The target is the major needle subunit of a type III secretion system, an EscF/YscF/HrpA family protein from Alphaproteobacteria. Its binding site is a long, mostly helical surface that mixes methionines and aromatic rings with polar and charged side chains.

Target sequence: MSFDMKSMSNNLNSVVTQKASELEALSNNPNSLDDTAHMLEMQQAMQTWSMSINLQSTLMKNYGDAVKSIIQNMR

The starting design is a 75-residue minibinder that lays two helices along this surface: KKKKIKLIKFLQKNLDEREKIVQELAKEVKEDEDDDDDDDDDEEFYKKETKQIVKNYLRMKKIMQKFIKRLKKSL

In silico complex, binder last:
């Protein structure tokens, strides 16, 4: 069984990009400073972005370690 | 006031946590870039995607730092 790392990475990049755009729009909204609903949306979008960045980083760390190990073993 | 302070702390903590993860991953890519050998497709993918993760983080950091500044000013 194998996962397609390129597809997973692309999907995570899309989520991160989408959430960054949502957060930028929310942060530029003049009502976001005093509206509890906007502040909650900021928290939720930031949490989703954080999880996506964590997963991206973990996958790339593990992938890079595996690639380096394979190269070393071939010699 | 109370909700804004909680949001500021949440955003700052989240950025700090992501910065540590992203910087550690970026450090590994920098060490590998000193190698002038041809990279295979898997190593090129790893380096390219790691650079994208750094870009995603830097974009969010800029957005959130501006927003945190607005929140503090509005206290």
């Amino acid at each position: 069984m194998s996962f397609d790392m390129k597809s997973m990475s692309n999907n995570l990049n899309s989520v991160v990009t989408q959430k960054a755009s949502e957060l930028e729009a929310l942060s530029n909204n003049p009502n976001s400073l005093d509206d509890t609903a906007h502040m909650l949306e900021m928290q939720q979008a930031m949490q989703t972005w954080s999880m996506s960045i964590n997963l991206q980083s973990t996958l790339m760390k593990n992938y890079g370690d595996a690639v380096k190990s394979i190269i070393q073993n071939m010699r | 006031k109370k909700k804004k302070i909680k949001l500021i702390k949440f955003l700052q903590k989240n950025l700090d946590e992501r910065e540590k993860i992203v910087q550690e991953l970026a450090k590994e890519v920098k060490e590998d870039e000193d190698d002038d050998d041809d990279d295979d497709d898997d190593e090129e993918f790893y380096k390219k995607e790691t650079k994208q993760i750094v870009k995603n983080y830097l974009r969010m950091k800029k957005i959130m730092q501006k927003f945190i500044k607005r929140l503090k000013k509005s206290l």

All structures and binding outcomes here are computed predictions, not laboratory measurements. Each trial edits the parent, the best binder so far. Residues belong to the binder unless assigned to the target.

Trial 1 makes R59K and M60K in the second helix. R59 forms a salt bridge with target E24 and a hydrogen bond with target S21, while M60 rests against target A20, L23 and W49. Compared with the parent, this binder shows a predicted loss of affinity. K59 finds no lasting partner, and K60 takes over the salt bridge but leaves target L23. A charge probably suits this hydrophobic patch poorly, though either edit could be responsible.

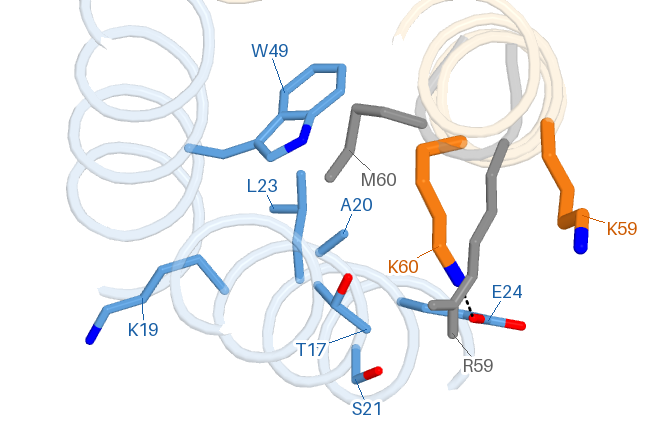
R59K and M60K near target A20, L23, E24 and W49, with old side chains gray, new ones orange and target residues blue. In every panel, a dashed line is a polar contact in that particular model; the text counts only contacts that most of the models share.

Trial 2 combines R18H and F67V. In the first helix, R18 lies across target W49, S50 and I53 and hydrogen-bonds to target N54. Late in the second, F67 touches target S27, S32, L33 and M42. With these edits, engagement will likely be preserved, and the parent stays. H18 hydrogen-bonds to target S50 and N54, while V67 reaches only target S27. New packing by I63 on target A20 and L23 may offset the missing ring.

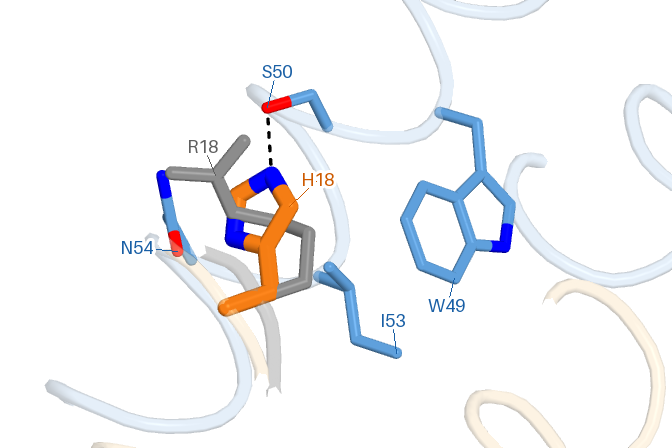
R18H beside target W49, S50, I53 and N54.

Trial 3 pairs R18Q, at the same site, with Y46E, which replaces a second-helix ring lying on target M60, Y63 and G64. Applied to the parent, the pair is predicted to disfavor binding. Q18 keeps most of arginine's contacts, but E46 retains only target M60. The likelier cause is the exchange of a broad ring for a charge on a largely nonpolar surface.

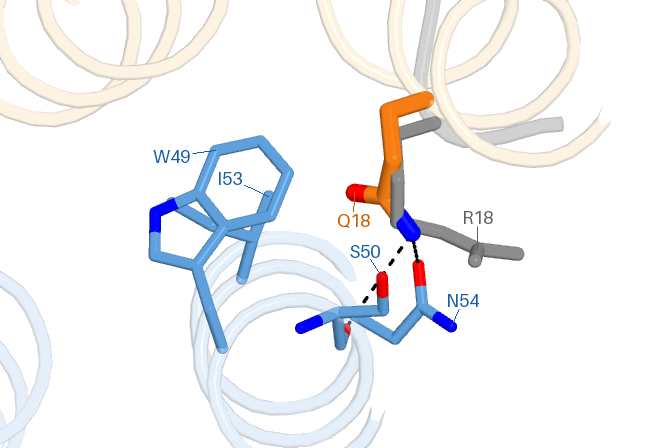
R18Q with target W49, S50, I53 and N54.

Trial 4 introduces E28Q and N56R. E28 pairs with target K61 but also sits near the like charge of target D65. N56 hydrogen-bonds to target N13 and touches target V16. The computed result is an improvement, and this design becomes the parent. Q28 only grazes the target, R56 keeps the bond to target N13, and D42 gains a salt bridge to target K6. Relief of charge repulsion may outweigh the lost pairing, but neither edit is tested alone.

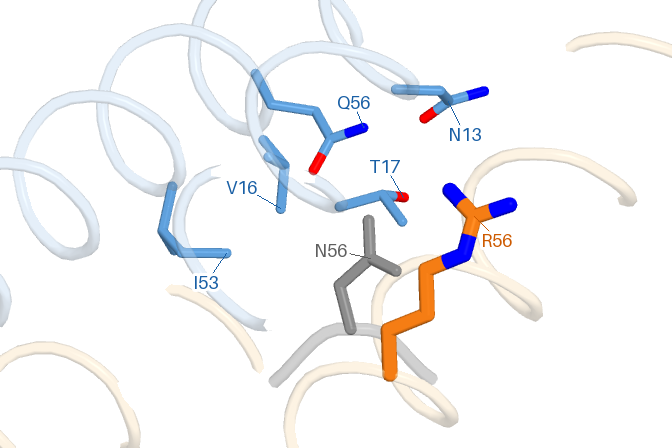
N56R near target N13, V16 and T17.

Trial 5 makes R56I and M60P, replacing the hydrogen-bond partner of target N13 and the methionine against target A20, L23 and W49. The binder shows a large predicted loss of affinity. I56 packs on target N13 and V16 without a hydrogen bond, and P60 does not reach target L23. Proline also lacks the backbone NH that a helix needs, so it may disturb the helix itself.

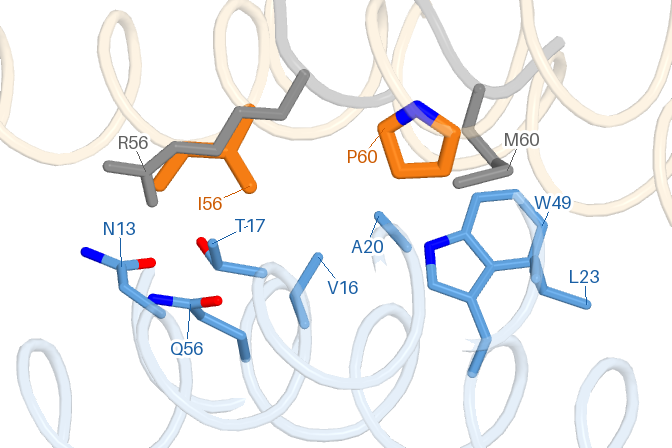
R56I and M60P among target N13, V16, A20, L23 and W49.

Trial 6 combines D32V and E49R. D32 forms a salt bridge with target K68, and E49 hydrogen-bonds to target N13 and touches target M60. Engagement is expected to be enhanced, so both edits pass into the parent. V32 now packs against target K68. R49 hydrogen-bonds to target N10 and to the side chain and backbone of target S9, while lying along target N13 and M60. Arginine's reach and multiple donors plausibly suit this polar patch, though valine may contribute too.

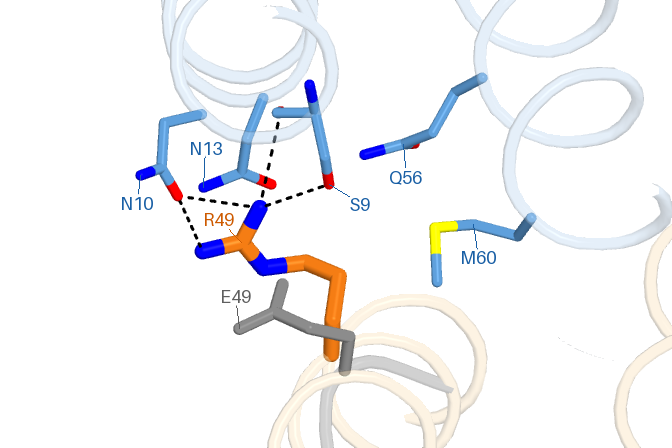
E49R beside target S9, N10, N13 and M60.

Trial 7 tests L25I and I53V. L25 rests on target S57 and M60, and I53 on target Q56 and M60. The pair is predicted to be binding-neutral and is not kept. I25 adds target K61 to its neighbors, while V53 gives up target M60. Both remain nonpolar, which probably makes the changes in shape tolerable.

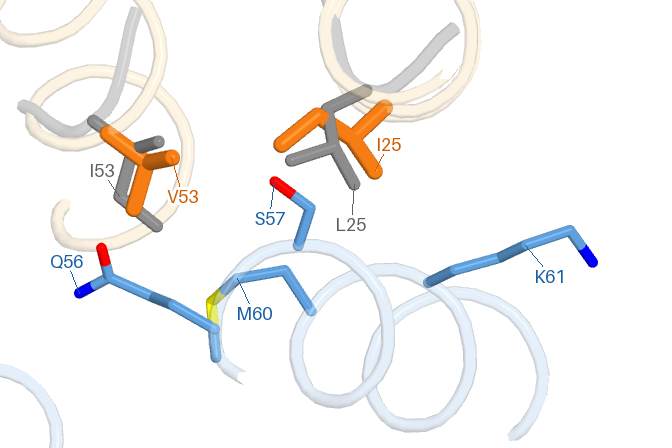
L25I and I53V against target Q56, S57, M60 and K61.

Trial 8 introduces N14R and Y46R. N14 touches target M46 and hydrogen-bonds to target S50, while Y46 now covers target M60, Y63, G64 and V67. The modelled outcome is a major setback. R14 loses the hydrogen bond, and R46 loses target M60 and V67. Arginine's length apparently replaces neither a short, well-placed amide nor a flat ring, although their shares of the loss are unknown.

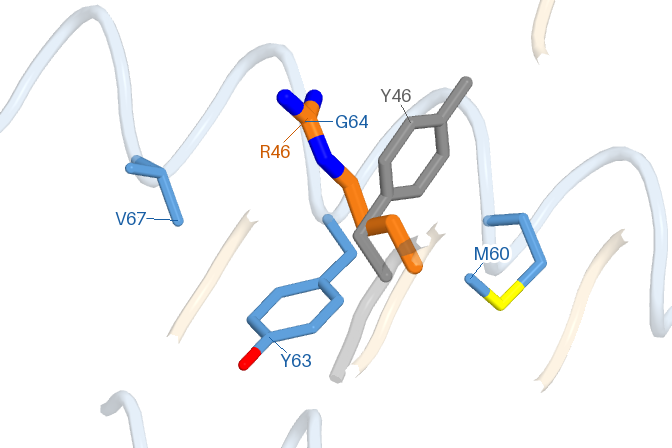
Y46R near target M60, Y63, G64 and V67.

Trial 9 makes R49S and Y57N. R49 holds the hydrogen bonds to target S9 and N10, and Y57 packs against target W49. Predicted affinity falls below the parent's. S49 touches only target M60, and N57 scarcely meets the tryptophan. Both replacements seem too short to bridge the gap between the proteins.

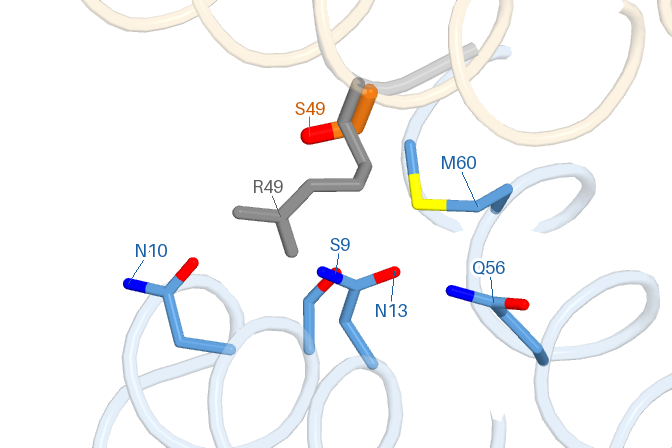
R49S with target S9, N10, N13 and M60.

Trial 10 pairs R18T with D42T. R18 spans target W49, S50, I53 and N54, while D42 forms a salt bridge with target K6 and a hydrogen bond with target Y63. Engagement will likely be preserved, leaving the parent in place. T18 keeps only a hydrogen bond to target N54, and T42 simply rests on target Y63. Those losses appear affordable, perhaps because I21, Q28 and M64 gain packing.

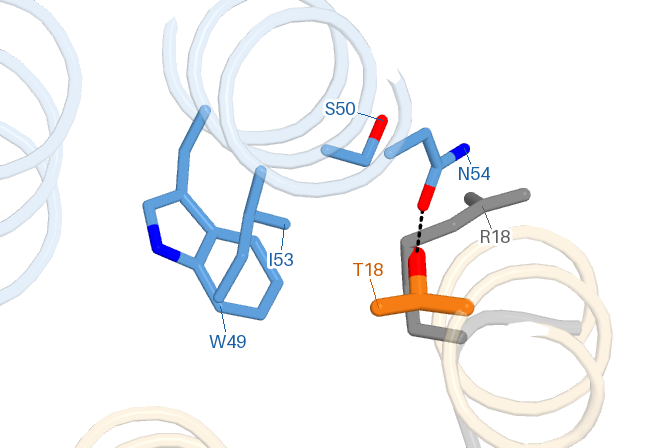
R18T beside target W49, S50, I53 and N54.

Trial 11 combines L25D and R70Q. L25 lies on target S57 and M60, and R70 hydrogen-bonds to the backbone of target S27. Together the edits disfavor binding in the prediction. D25 hydrogen-bonds to target S57 but leaves target M60, and Q70 trades its backbone bond for contact with target L33. Since isoleucine was tolerated at 25, lost nonpolar packing is a plausible cause, alongside the lost bond.

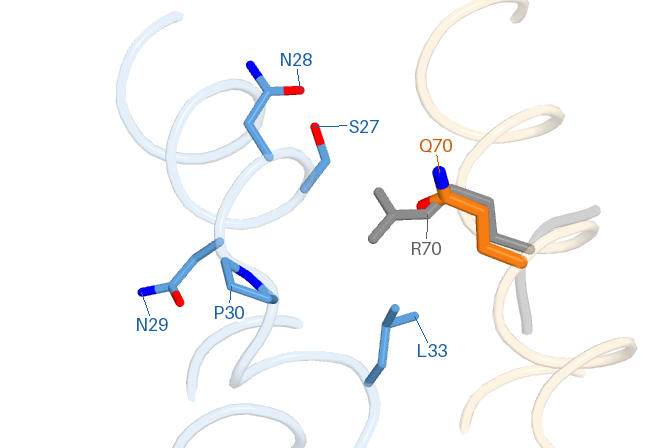
R70Q near target S27, P30 and L33.

Trial 12 tests L11Y and R18Y. L11 contacts target M46, and R18 occupies the stretch from target W49 to N54. The computed result is a setback. Y11 adds target M42 and a hydrogen bond to the backbone of target Q43, while Y18 packs broadly and hydrogen-bonds to target S50. These contacts do not explain the decline, and they show that touching more of the target is no guarantee of a better design.

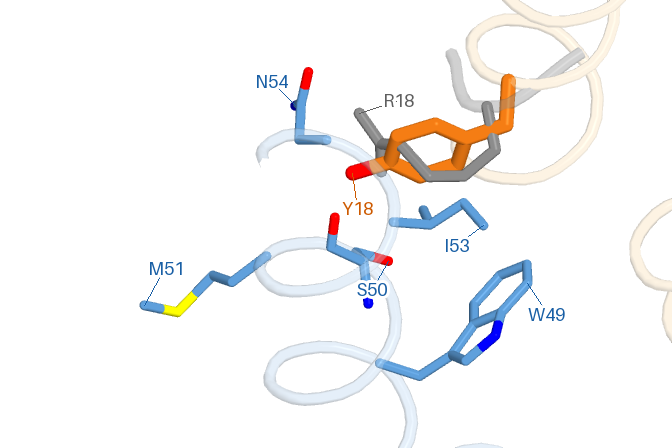
R18Y against target W49, S50, I53 and N54.

Trial 13 makes F45S and F67N. F45 sits against target K6, S9 and Y63, and F67 against target S27, L33 and M42. The binder is predicted to lose affinity relative to the parent. S45 just brushes target K6, and N67 hydrogen-bonds to target S27 but loses target M42. Valine was tolerated at 67, so the cost more likely comes from losing the ring at 45, making 67 polar, or both.

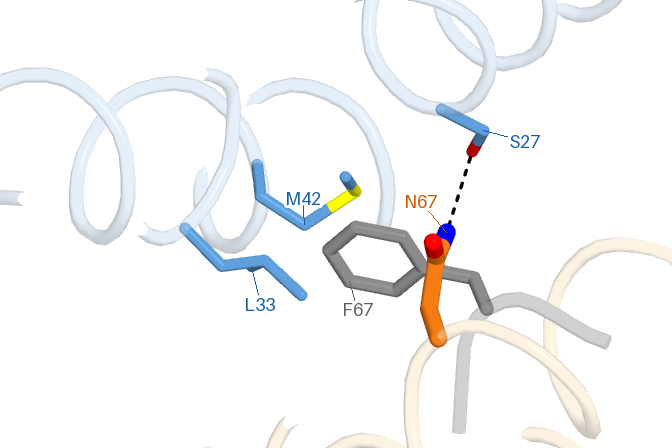
F67N with target S27, L33 and M42.

Trial 14 introduces L11F and Y46N, replacing the leucine on target M46 and the tyrosine over target M60, Y63, G64 and V67. Engagement is expected to be impaired. F11 extends to target M42 and Q43, while N46 withdraws from target G64 and V67. Reduced coverage at 46 fits the earlier results, but a ring at 11 also featured in trial 12 and may share the blame.

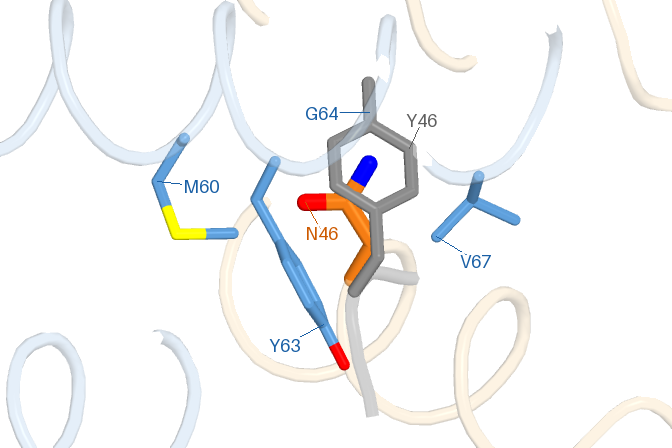
Y46N beside target M60, Y63, G64 and V67.

Trial 15 combines K3N and R18K. K3 hydrogen-bonds to target T36 and touches target M39. R18 packs on target W49, S50 and I53 and hydrogen-bonds to target S50 and N54. The pair is predicted to favor binding and is carried forward as the parent. N3 keeps only target M39, K18 reproduces arginine's contacts, and M64 regains target M46. So small a change in contacts leaves the gain unexplained.

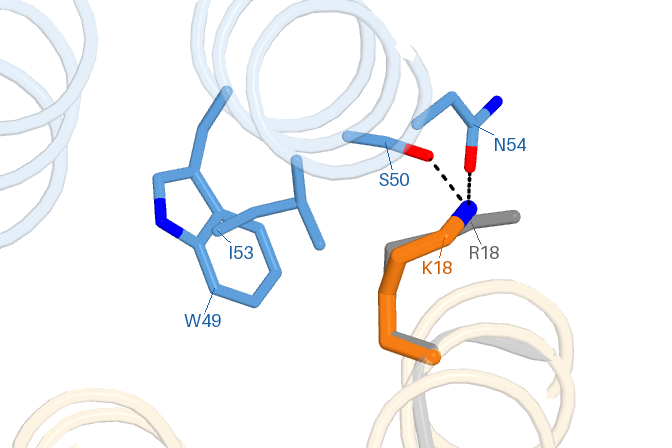
R18K with target W49, S50, I53 and N54.

Trial 16 tests E31W and F45Y. E31 forms a salt bridge with target K68, and F45 contacts target K6, S9 and Y63. The modelled change is neutral, so the parent remains. W31 packs on the lysine instead. Y45 keeps the ring's contacts and hydrogen-bonds to target S9 and N10, but R49 loses its bonds to target S9. The two side chains may be competing for one partner, with little net benefit.

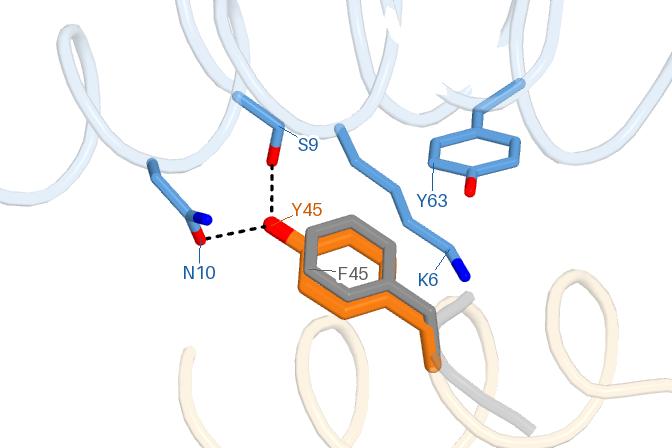
F45Y near target K6, S9, N10 and Y63.

Trial 17 makes K4R and I63V. K4 touches target M39 and forms a salt bridge with target D34, while I63 rests on target E24. Predicted affinity is essentially unchanged, and neither edit is kept. R4 retains only target M39, and V63 still reaches target E24. The salt bridge, near the end of the interface, seems to contribute little.

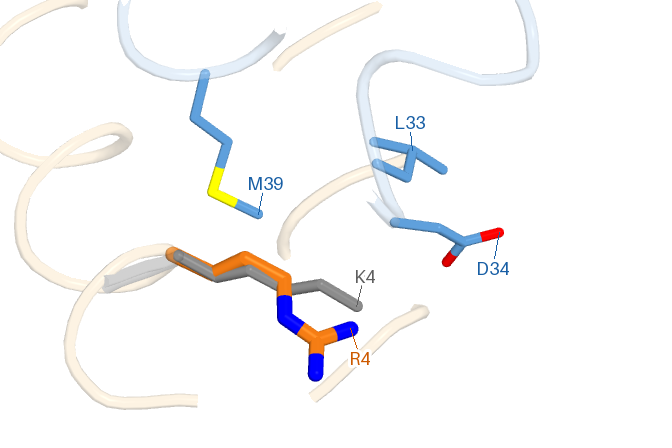
K4R beside target L33, D34 and M39.

Trial 18 pairs Y46H with R49L. Y46 covers target M60, Y63, G64 and V67, and R49 hydrogen-bonds to target S9 and N10. Engagement will likely be impaired. H46 gains a hydrogen bond to the backbone of target M60 but no longer reaches target V67. L49 still packs on target N13 and M60, yet cannot form arginine's hydrogen bonds. Either loss could account for the decline.

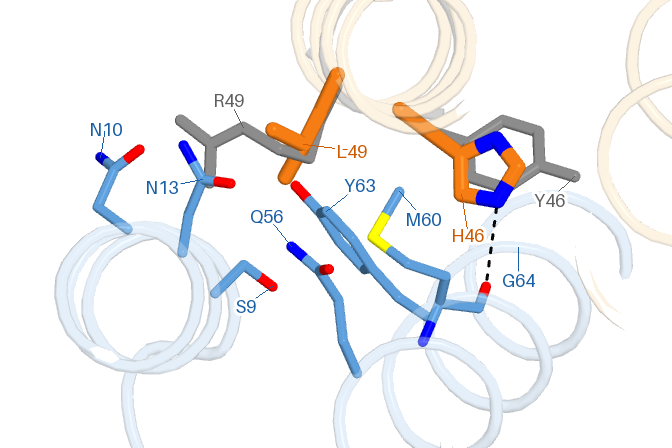
Y46H and R49L among target S9, N10, N13, M60, Y63 and G64.

The best design is the one from trial 15, carrying K3N, R18K, E28Q, D32V, E49R and N56R. It is predicted to bind far better than the starting design, and its interface is modelled with confidence.

Final sequence: KKNKIKLIKFLQKNLDEKEKIVQELAKQVKEVEDDDDDDDDDEEFYKKRTKQIVKRYLRMKKIMQKFIKRLKKSL

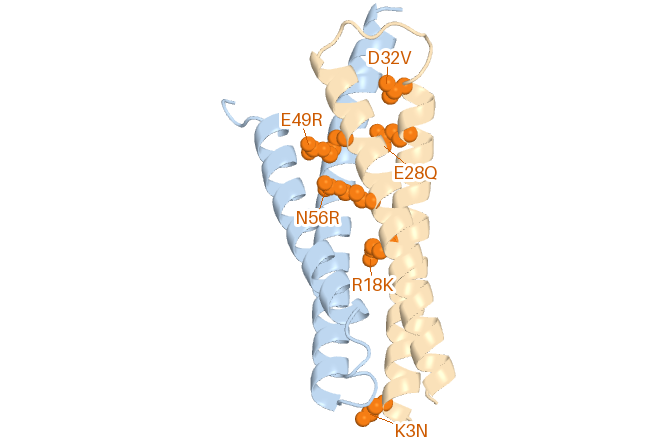
The final complex, with the target pale blue, the binder pale orange and side chains that differ from the start as orange spheres.

For this target, the predictions favor a long nonpolar seam supported by well-placed hydrogen bonds, although paired edits make each position's role an inference. Binder L7, F10, L11 and M64 cover the region around target M39, M42 and M46. Binder Y57 and M60 meet target W49, with the methionine also reaching target L23. Around target M60 and Y63, the preference is for leucine or isoleucine at binder position 25, an aromatic ring at 45 and tyrosine at 46, where every replacement accompanied a predicted loss. Position 67 accepts phenylalanine or valine.

Among the binder's polar positions, the predictions favor arginine at 49 for target S9 and N10, arginine at 56 for target N13 and T17, and asparagine at 14 for target S50. Position 18 is permissive, with lysine in the best design, and histidine and threonine also keeping a hydrogen bond to target N54. Uncharged residues at 28 and 32 suit the area around target D65 and K68.

The predictions argue against proline within the second helix, charges at binder positions 25, 46 and 60, and short polar replacements for the contacting rings, and they suggest caution with aromatic side chains at 11. An added contact seems most useful when it leaves existing packing and hydrogen bonds intact.